The site on this LexA repressor DNA-binding domain-containing protein poses a problem of mixed chemistry. Its helices and loops set hydrophobic side chains beside charged and polar ones, so a binder must shield the former from water while leaving the latter solvated or suitably paired. The binder here is a nanobody (VHH). Every structure and effect described is predicted, and none rests on measurement.

Target sequence: MDINYKIIDTQRIIDYITSFPKGVSVEEIIQNSGADKLRVYPALFELEQSGFLEVLKREELGAPIMVRKRIH

Starting nanobody: QVQLVESGGGLVQAGGSLRLSCAASRSDVTVLLMGWYRQAPGKQRELVADIQRSGKANYADSVKGRFTIARDNAKNTAYLQMNSLKPEDTAVYYCNAVVLLGRVLDLWGQGTQVTVSS

The two are predicted to dock like this:
Amino acid sequence: MDINYKIIDTQRIIDYITSFPKGVSVEEIIQNSGADKLRVYPALFELEQSGFLEVLKREELGAPIMVRKRIH
Amino acid sequence: QVQLVESGGGLVQAGGSLRLSCAASRSDVTVLLMGWYRQAPGKQRELVADIQRSGKANYADSVKGRFTIARDNAKNTAYLQMNSLKPEDTAVYYCNAVVLLGRVLDLWGQGTQVTVSS
Repeated sequence: MDINYKIIDTQRIIDYITSFPKGVSVEEIIQNSGADKLRVYPALFELEQSGFLEVLKREELGAPIMVRKRIH
Repeated sequence: QVQLVESGGGLVQAGGSLRLSCAASRSDVTVLLMGWYRQAPGKQRELVADIQRSGKANYADSVKGRFTIARDNAKNTAYLQMNSLKPEDTAVYYCNAVVLLGRVLDLWGQGTQVTVSS
């Protein structure tokens, strides 16, 4: 049986973000969500493109620093 | 090509109950998060409840103890049982789901009117 790490890591990131409706840092997601840190930034990119989250703060090079679940 | 199919809204007297349903139109998606938001006229859309794939639920303070969300993962369906309804619960209720189908999709239903008369 193959483990689908994309499902597992995406779920862990979603669960963490939904627990903090005012926002959460990307560093907190890396340290505390249980998701593999190498998958965090790609997952956040997909979640942003889907409309699930919005980025509250970015680094100069564009990487997200703070995110939260978007209300439409 | 995946859609959310909503049902269950309507008009009800204060103190009454309604049950909303929301199903993904395909069985081959993985539903990571499902829930409902609501929007009353002139107000911002607000979260009512959501439920993780694990079954862990989260509720707005205004509905705790009165509303219950559940999901059936085999049917990719969520249910919102709304008890002890108040006129303040009057709103359009929107189903929302975050799914994986090759990529992440954040899906929204078209909305279901719930009207609670005094």

Numbering runs sequentially along each chain, without an antibody scheme. Initially, CDR1 lies along the target helix from I7 to T18, CDR2 meets target D15, CDR3 reaches across to target E46 through F52, and the framework touches target K69 and H72. Each variant is built on, and compared with, the best design so far, called the parent sequence.

## Variant 1: R53G

R53G removes a CDR2 arginine that only grazes target I7 and Q11. According to the structural model, this leaves binding unaffected. The glycine remains marginally in touch with target Q11, and binder V98 loses contact with target I14. The arginine seems to contribute little, and the parent sequence stands.

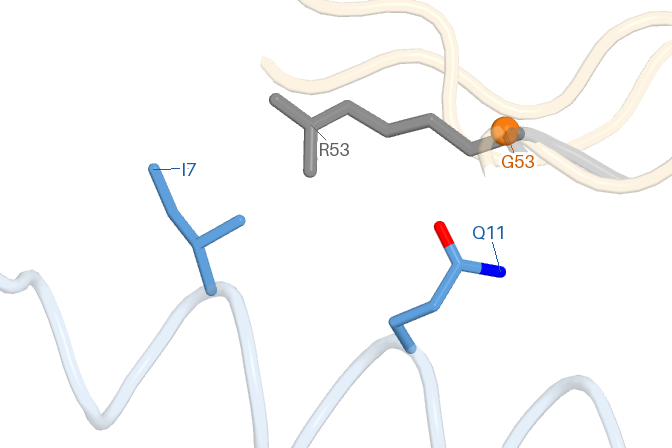
R53G beside target I7 and Q11, with the old side chain in gray, the new in orange and target residues in blue. Here and below, any dashes link polar atoms that lie close in one sampled model; only those that persist from model to model count as bonds in the text.

## Variant 2: Q52R

Q52R replaces a CDR2 glutamine that rests against target D15. After this change, the predicted affinity is higher. The arginine keeps that contact, adds a salt bridge to target D15 and hydrogen bonds to target T18. Meanwhile, the hydrogen bond to target K69 passes from binder Y37 to binder N96. A long, positive hydrogen-bond donor probably suits this acidic, polar stretch of helix. Q52R joins the parent sequence.

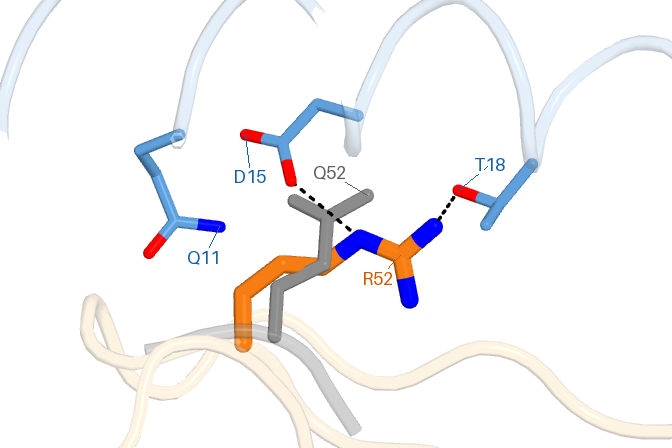
Q52R with target Q11, D15 and T18.

## Variant 3: K56R

K56R exchanges a CDR2 lysine that has no lasting target contact. In its presence, modelled binding appears unaffected. Arginine finds no partner either and preserves the charge, which may explain the indifference. The lysine stays.

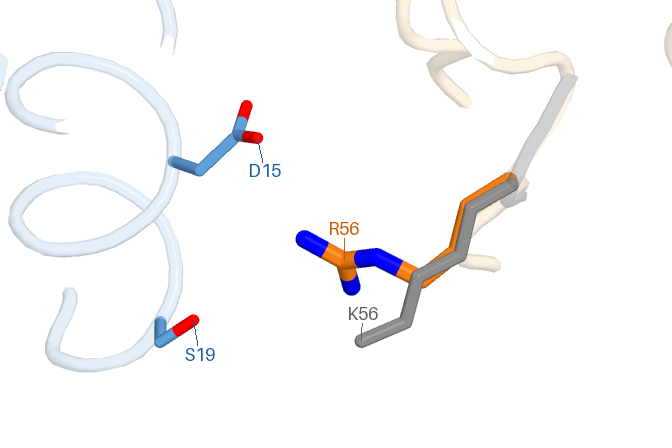
K56R with target D15 and S19.

## Variant 4: L100R

L100R puts a charge in CDR3, where leucine lies against target I7. The model predicts that it decreases binding. Arginine forms a hydrogen bond to target T10 and a salt bridge with target E46, but abandons I7, while binder L32 loses its packing against target Q11. The new polar pairs apparently fail to repay the lost packing, and the change is dropped.

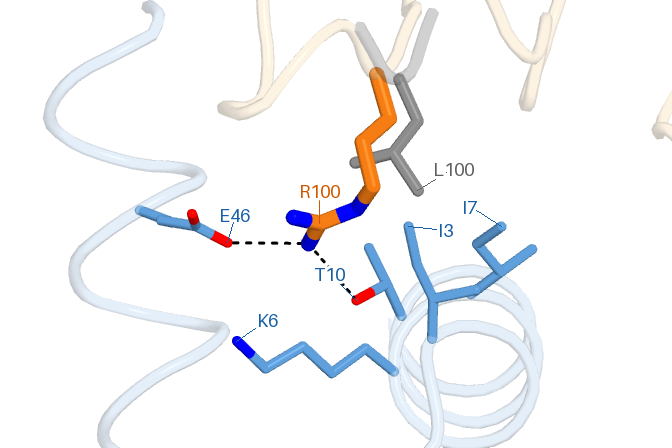
L100R among target I3, K6, I7, T10 and E46.

## Variant 5: S54T

S54T adds a methyl group to a CDR2 serine with no persistent target contact. Afterwards, the computed affinity is about the same. Threonine also stays clear of the target, so the methyl presumably has nothing to bury against. The parent sequence keeps serine.

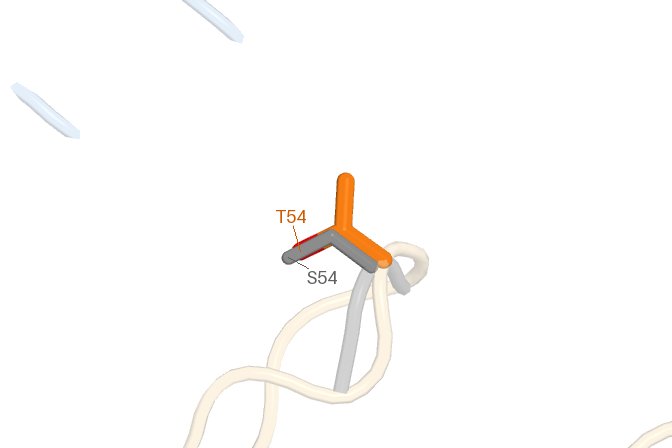
S54T, with no target residue near enough to draw.

## Variant 6: V104H

V104H alters a CDR3 valine nestled against target E46, L47 and S50. With histidine present, predicted binding appears diminished. The ring touches target K6, T10 and L47 and hydrogen bonds to E46, but leaves S50, and binder G102 loses its backbone hydrogen bond to target K6. A larger, polar ring may fit this spot poorly and shift the loop. Valine is retained.

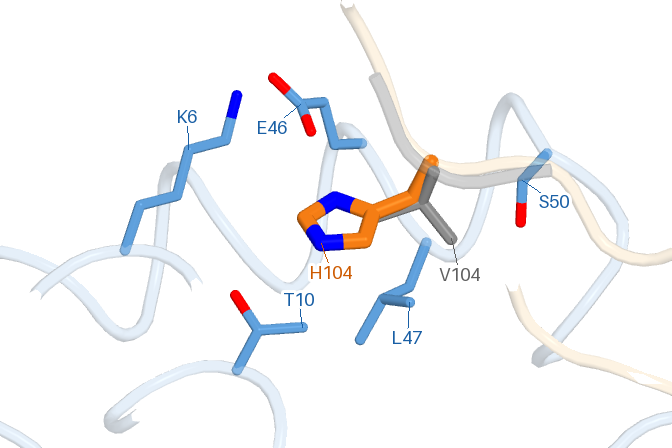
V104H amid target K6, T10, E46, L47 and S50.

## Variant 7: V29F/R53G

V29F/R53G enlarges a CDR1 valine that lacks stable target contact and removes the arginine skimming target I7 and Q11. In the model, the pair leaves binding essentially unchanged. Phenylalanine does not engage the target, and glycine only brushes target Q11. Binder R52 loses its salt bridge to target D15 at no evident net cost. Neither change is kept.

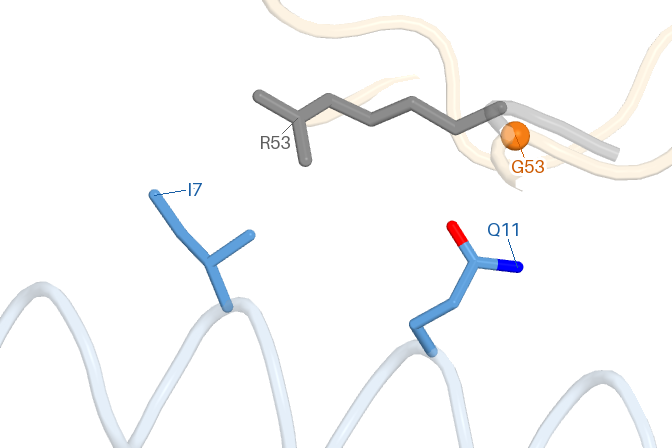
The R53G change of this pair, with target I7 and Q11.

## Variant 8: R53G

R53G is now made alone on the parent sequence carrying Q52R, again removing faint contacts with target I7 and Q11. The expected affinity is about the same. Glycine stays near target Q11, while binder T30 and L32 lose contact with target I7 and T10, respectively. The salt bridge from binder R52 disappears again, suggesting that it is not that arginine's only contribution. The parent sequence stands.

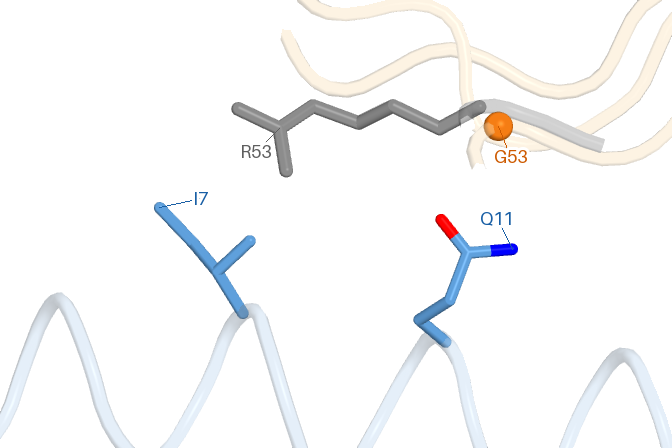
R53G next to target I7 and Q11.

## Variant 9: V98W

V98W enlarges a CDR3 valine that leans on target F52. In its presence, computed binding appears unaffected. Tryptophan spreads over target S50, G51, F52 and H72, but binder L32 and L33 give up interactions with target T10, Q11 and I14. Gains on one side plausibly cancel losses on the other, and valine stays.

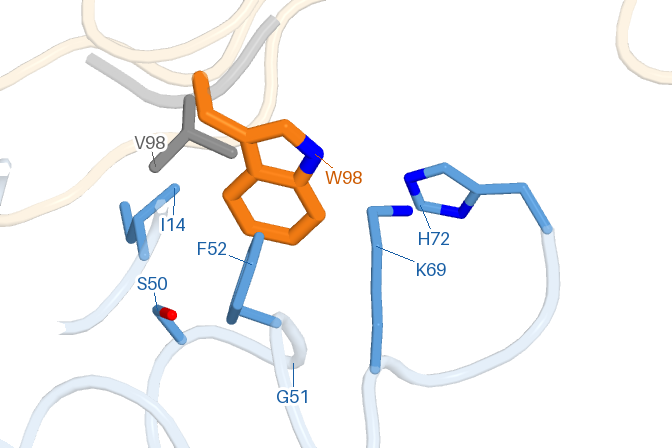
V98W with target I14, S50, G51, F52, K69 and H72.

## Variant 10: L33G/R53G

L33G/R53G strips away a CDR1 leucine that contacts target I14, along with the arginine grazing target I7 and Q11. According to the structural model, this greatly increases binding. Binder G33 makes no lasting contact, but the backbone of G53 now hydrogen bonds to target D15. Binder R52 trades its salt bridge and its bond to target T18 for a hydrogen bond to target S19.

Since R53G alone is neutral on the same parent sequence, the gain needs L33G, although whether L33G would suffice is untested. Removing bulk may let CDR2 settle against the helix. Both changes are carried forward.

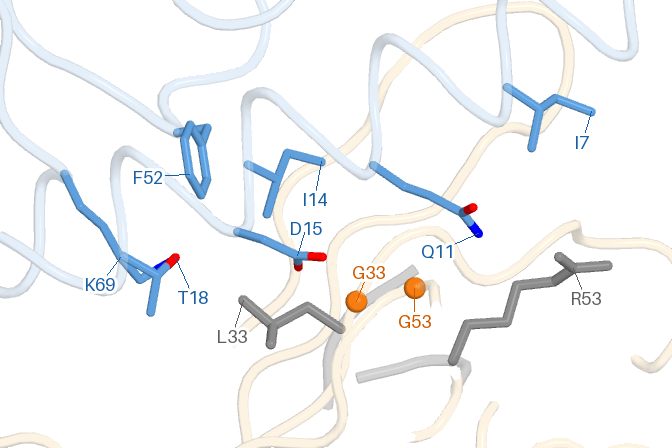
L33G/R53G with target residues including Q11, I14, D15 and T18.

## Variant 11: V98F/V104L

V98F/V104L enlarges two CDR3 valines, the first touching target I14 and F52, the second target E46 and S50. After these changes, the predicted affinity is far lower. The nanobody cannot be placed reliably, so its new contacts are unknown. Crowding is possible, but neither change can be blamed individually. Both are discarded.

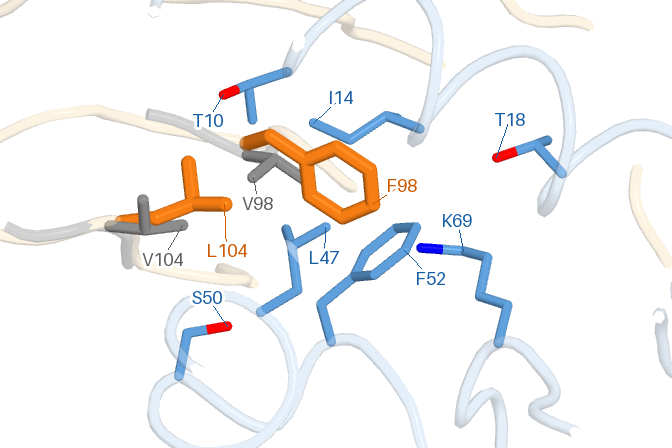
V98F/V104L laid onto the earlier design's pose, with target residues including I14, L47, S50 and F52.

## Variant 12: G53Y

G53Y adds a ring to the CDR2 glycine whose backbone bonds to target D15. With tyrosine present, modelled binding appears sharply diminished. The ring scarcely reaches target Q11 and the backbone bond is gone, although binder R52 regains its salt bridge. The arrangement adopted with binder G33 probably leaves little tolerance for bulk here. Glycine stays.

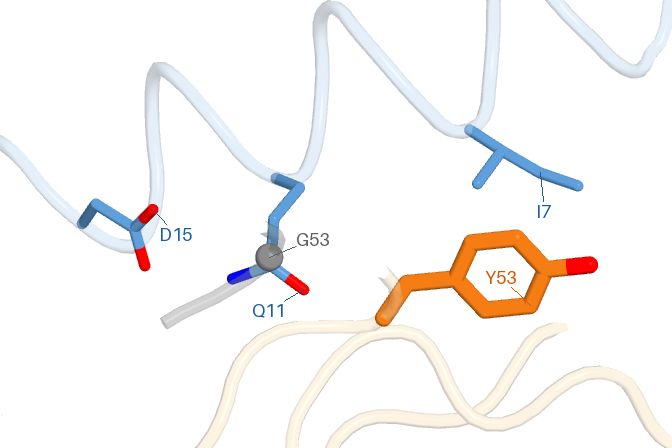
G53Y with target I7, Q11 and D15.

## Variant 13: N96S/L100Y

N96S/L100Y changes two CDR3 residues, an asparagine hydrogen bonded to target K69 and the leucine against target I7. The model predicts that the pair strongly decreases binding. No trustworthy pose emerges, so contacts cannot explain the loss or assign it to either change. Neither is kept.

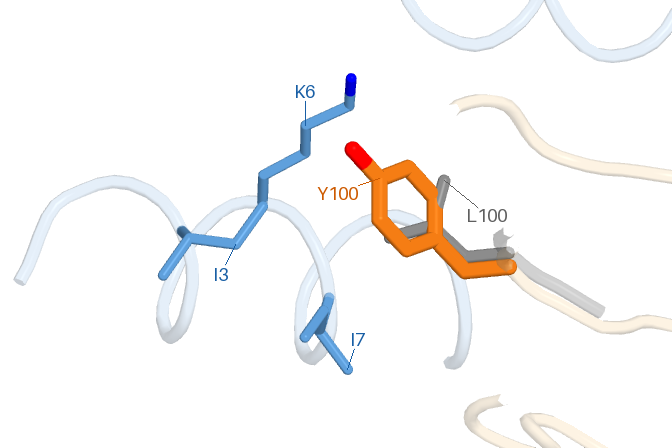
L100Y, with the variant laid onto the earlier design's pose, beside target I3, K6 and I7.

## Variant 14: D50Y

D50Y replaces a CDR2 aspartate that just reaches target T18. After the change, the computed affinity is much lower. Tyrosine covers target I14 and T18, and binder D106 gains a salt bridge with target K69, but binder G53 loses its backbone bond to target D15. The ring may prop CDR2 away from the helix. The aspartate remains.

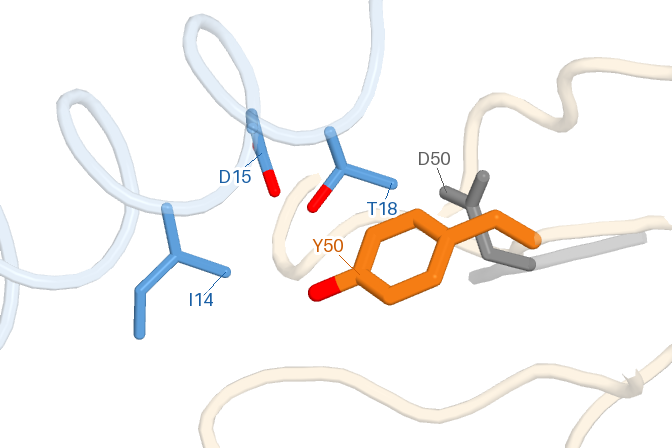
D50Y with target I14, D15 and T18.

## Variant 15: V104I

V104I adds one carbon to the CDR3 valine lying against target E46 and S50. In its presence, predicted binding appears enhanced. Isoleucine keeps both contacts and also reaches target L47, while binder R52 gains a hydrogen bond to the backbone of target D15. It probably fills spare hydrophobic space while preserving valine's beta-branched shape. V104I enters the parent sequence.

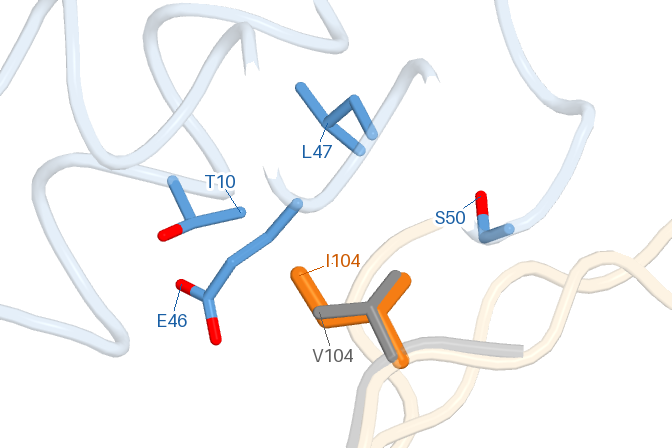
V104I with target T10, E46, L47 and S50.

## Variant 16: I51N/R52N

I51N/R52N replaces two CDR2 neighbours, an isoleucine glancing target D15 and the arginine bonded to target S19 and the D15 backbone. According to the model, this greatly decreases binding. Binder N51 has no stable contact, N52 touches target I14 and D15 without those hydrogen bonds, and G53 loses its own bond to D15. Shorter reach at position 52 or lost hydrophobic support at 51 could be responsible. The pair is dropped.

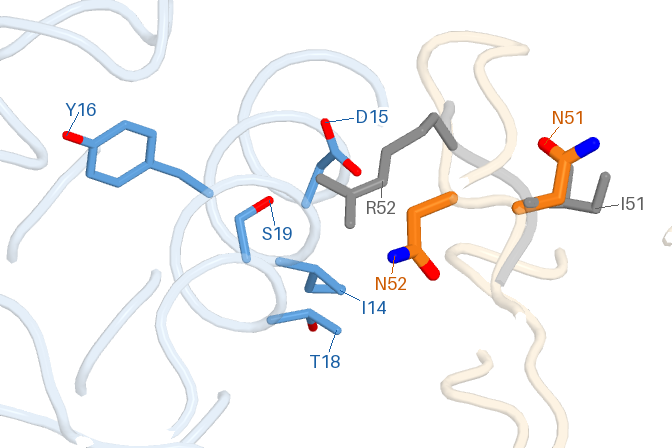
I51N/R52N with target I14, D15, Y16, T18 and S19.

## Variant 17: V31I

V31I lengthens a CDR1 valine in marginal contact with target Q11. After this change, the expected affinity is far lower. Isoleucine makes no lasting contact, and binder R45 and L100 part from target H72 and I7, respectively. Local contacts do not explain so large a loss, though the distant ones suggest a shifted pose. Valine stays.

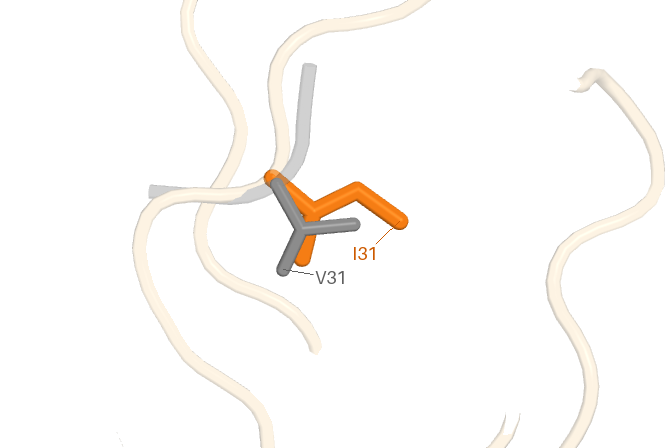
V31I, with the old binder laid onto the new pose and no target residue close enough to draw.

## What the target asks of a binder

The best design carries L33G/Q52R/R53G/V104I. It has a confidently modelled interface and is predicted to bind far better than the starting nanobody.

Final sequence: QVQLVESGGGLVQAGGSLRLSCAASRSDVTVLGMGWYRQAPGKQRELVADIRGSGKANYADSVKGRFTIARDNAKNTAYLQMNSLKPEDTAVYYCNAVVLLGRILDLWGQGTQVTVSS

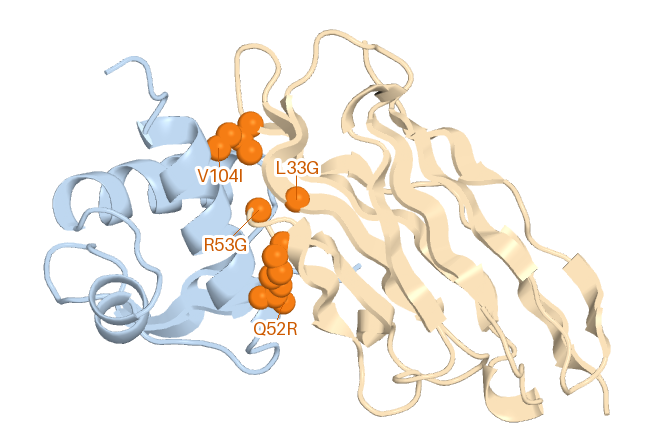
The final complex, with the target pale blue, the binder pale orange and side chains that differ from the start as orange spheres.

The predictions favor a CDR2 that hydrogen bonds to the helix around target D15 and S19, using a long arginine at binder position 52, helped by glycines at 33 and 53 together. They favor moderate aliphatic side chains over the hydrophobic surface: binder L32 and L100 on target I7, binder V98 on target I14 and F52, and binder I104 on target E46, L47 and S50. Binder N96 supplies a hydrogen bond to target K69, while framework Y37, R45 and W108 cover the target's C-terminal end.

The predictions disfavor tyrosine at binder position 50 or 53, arginine at 100, histidine at 104 and even isoleucine at 31, as well as the pairs V98F/V104L, N96S/L100Y and I51N/R52N. Across these models, an added salt bridge does not rescue a variant that sacrifices hydrophobic packing or a backbone hydrogen bond.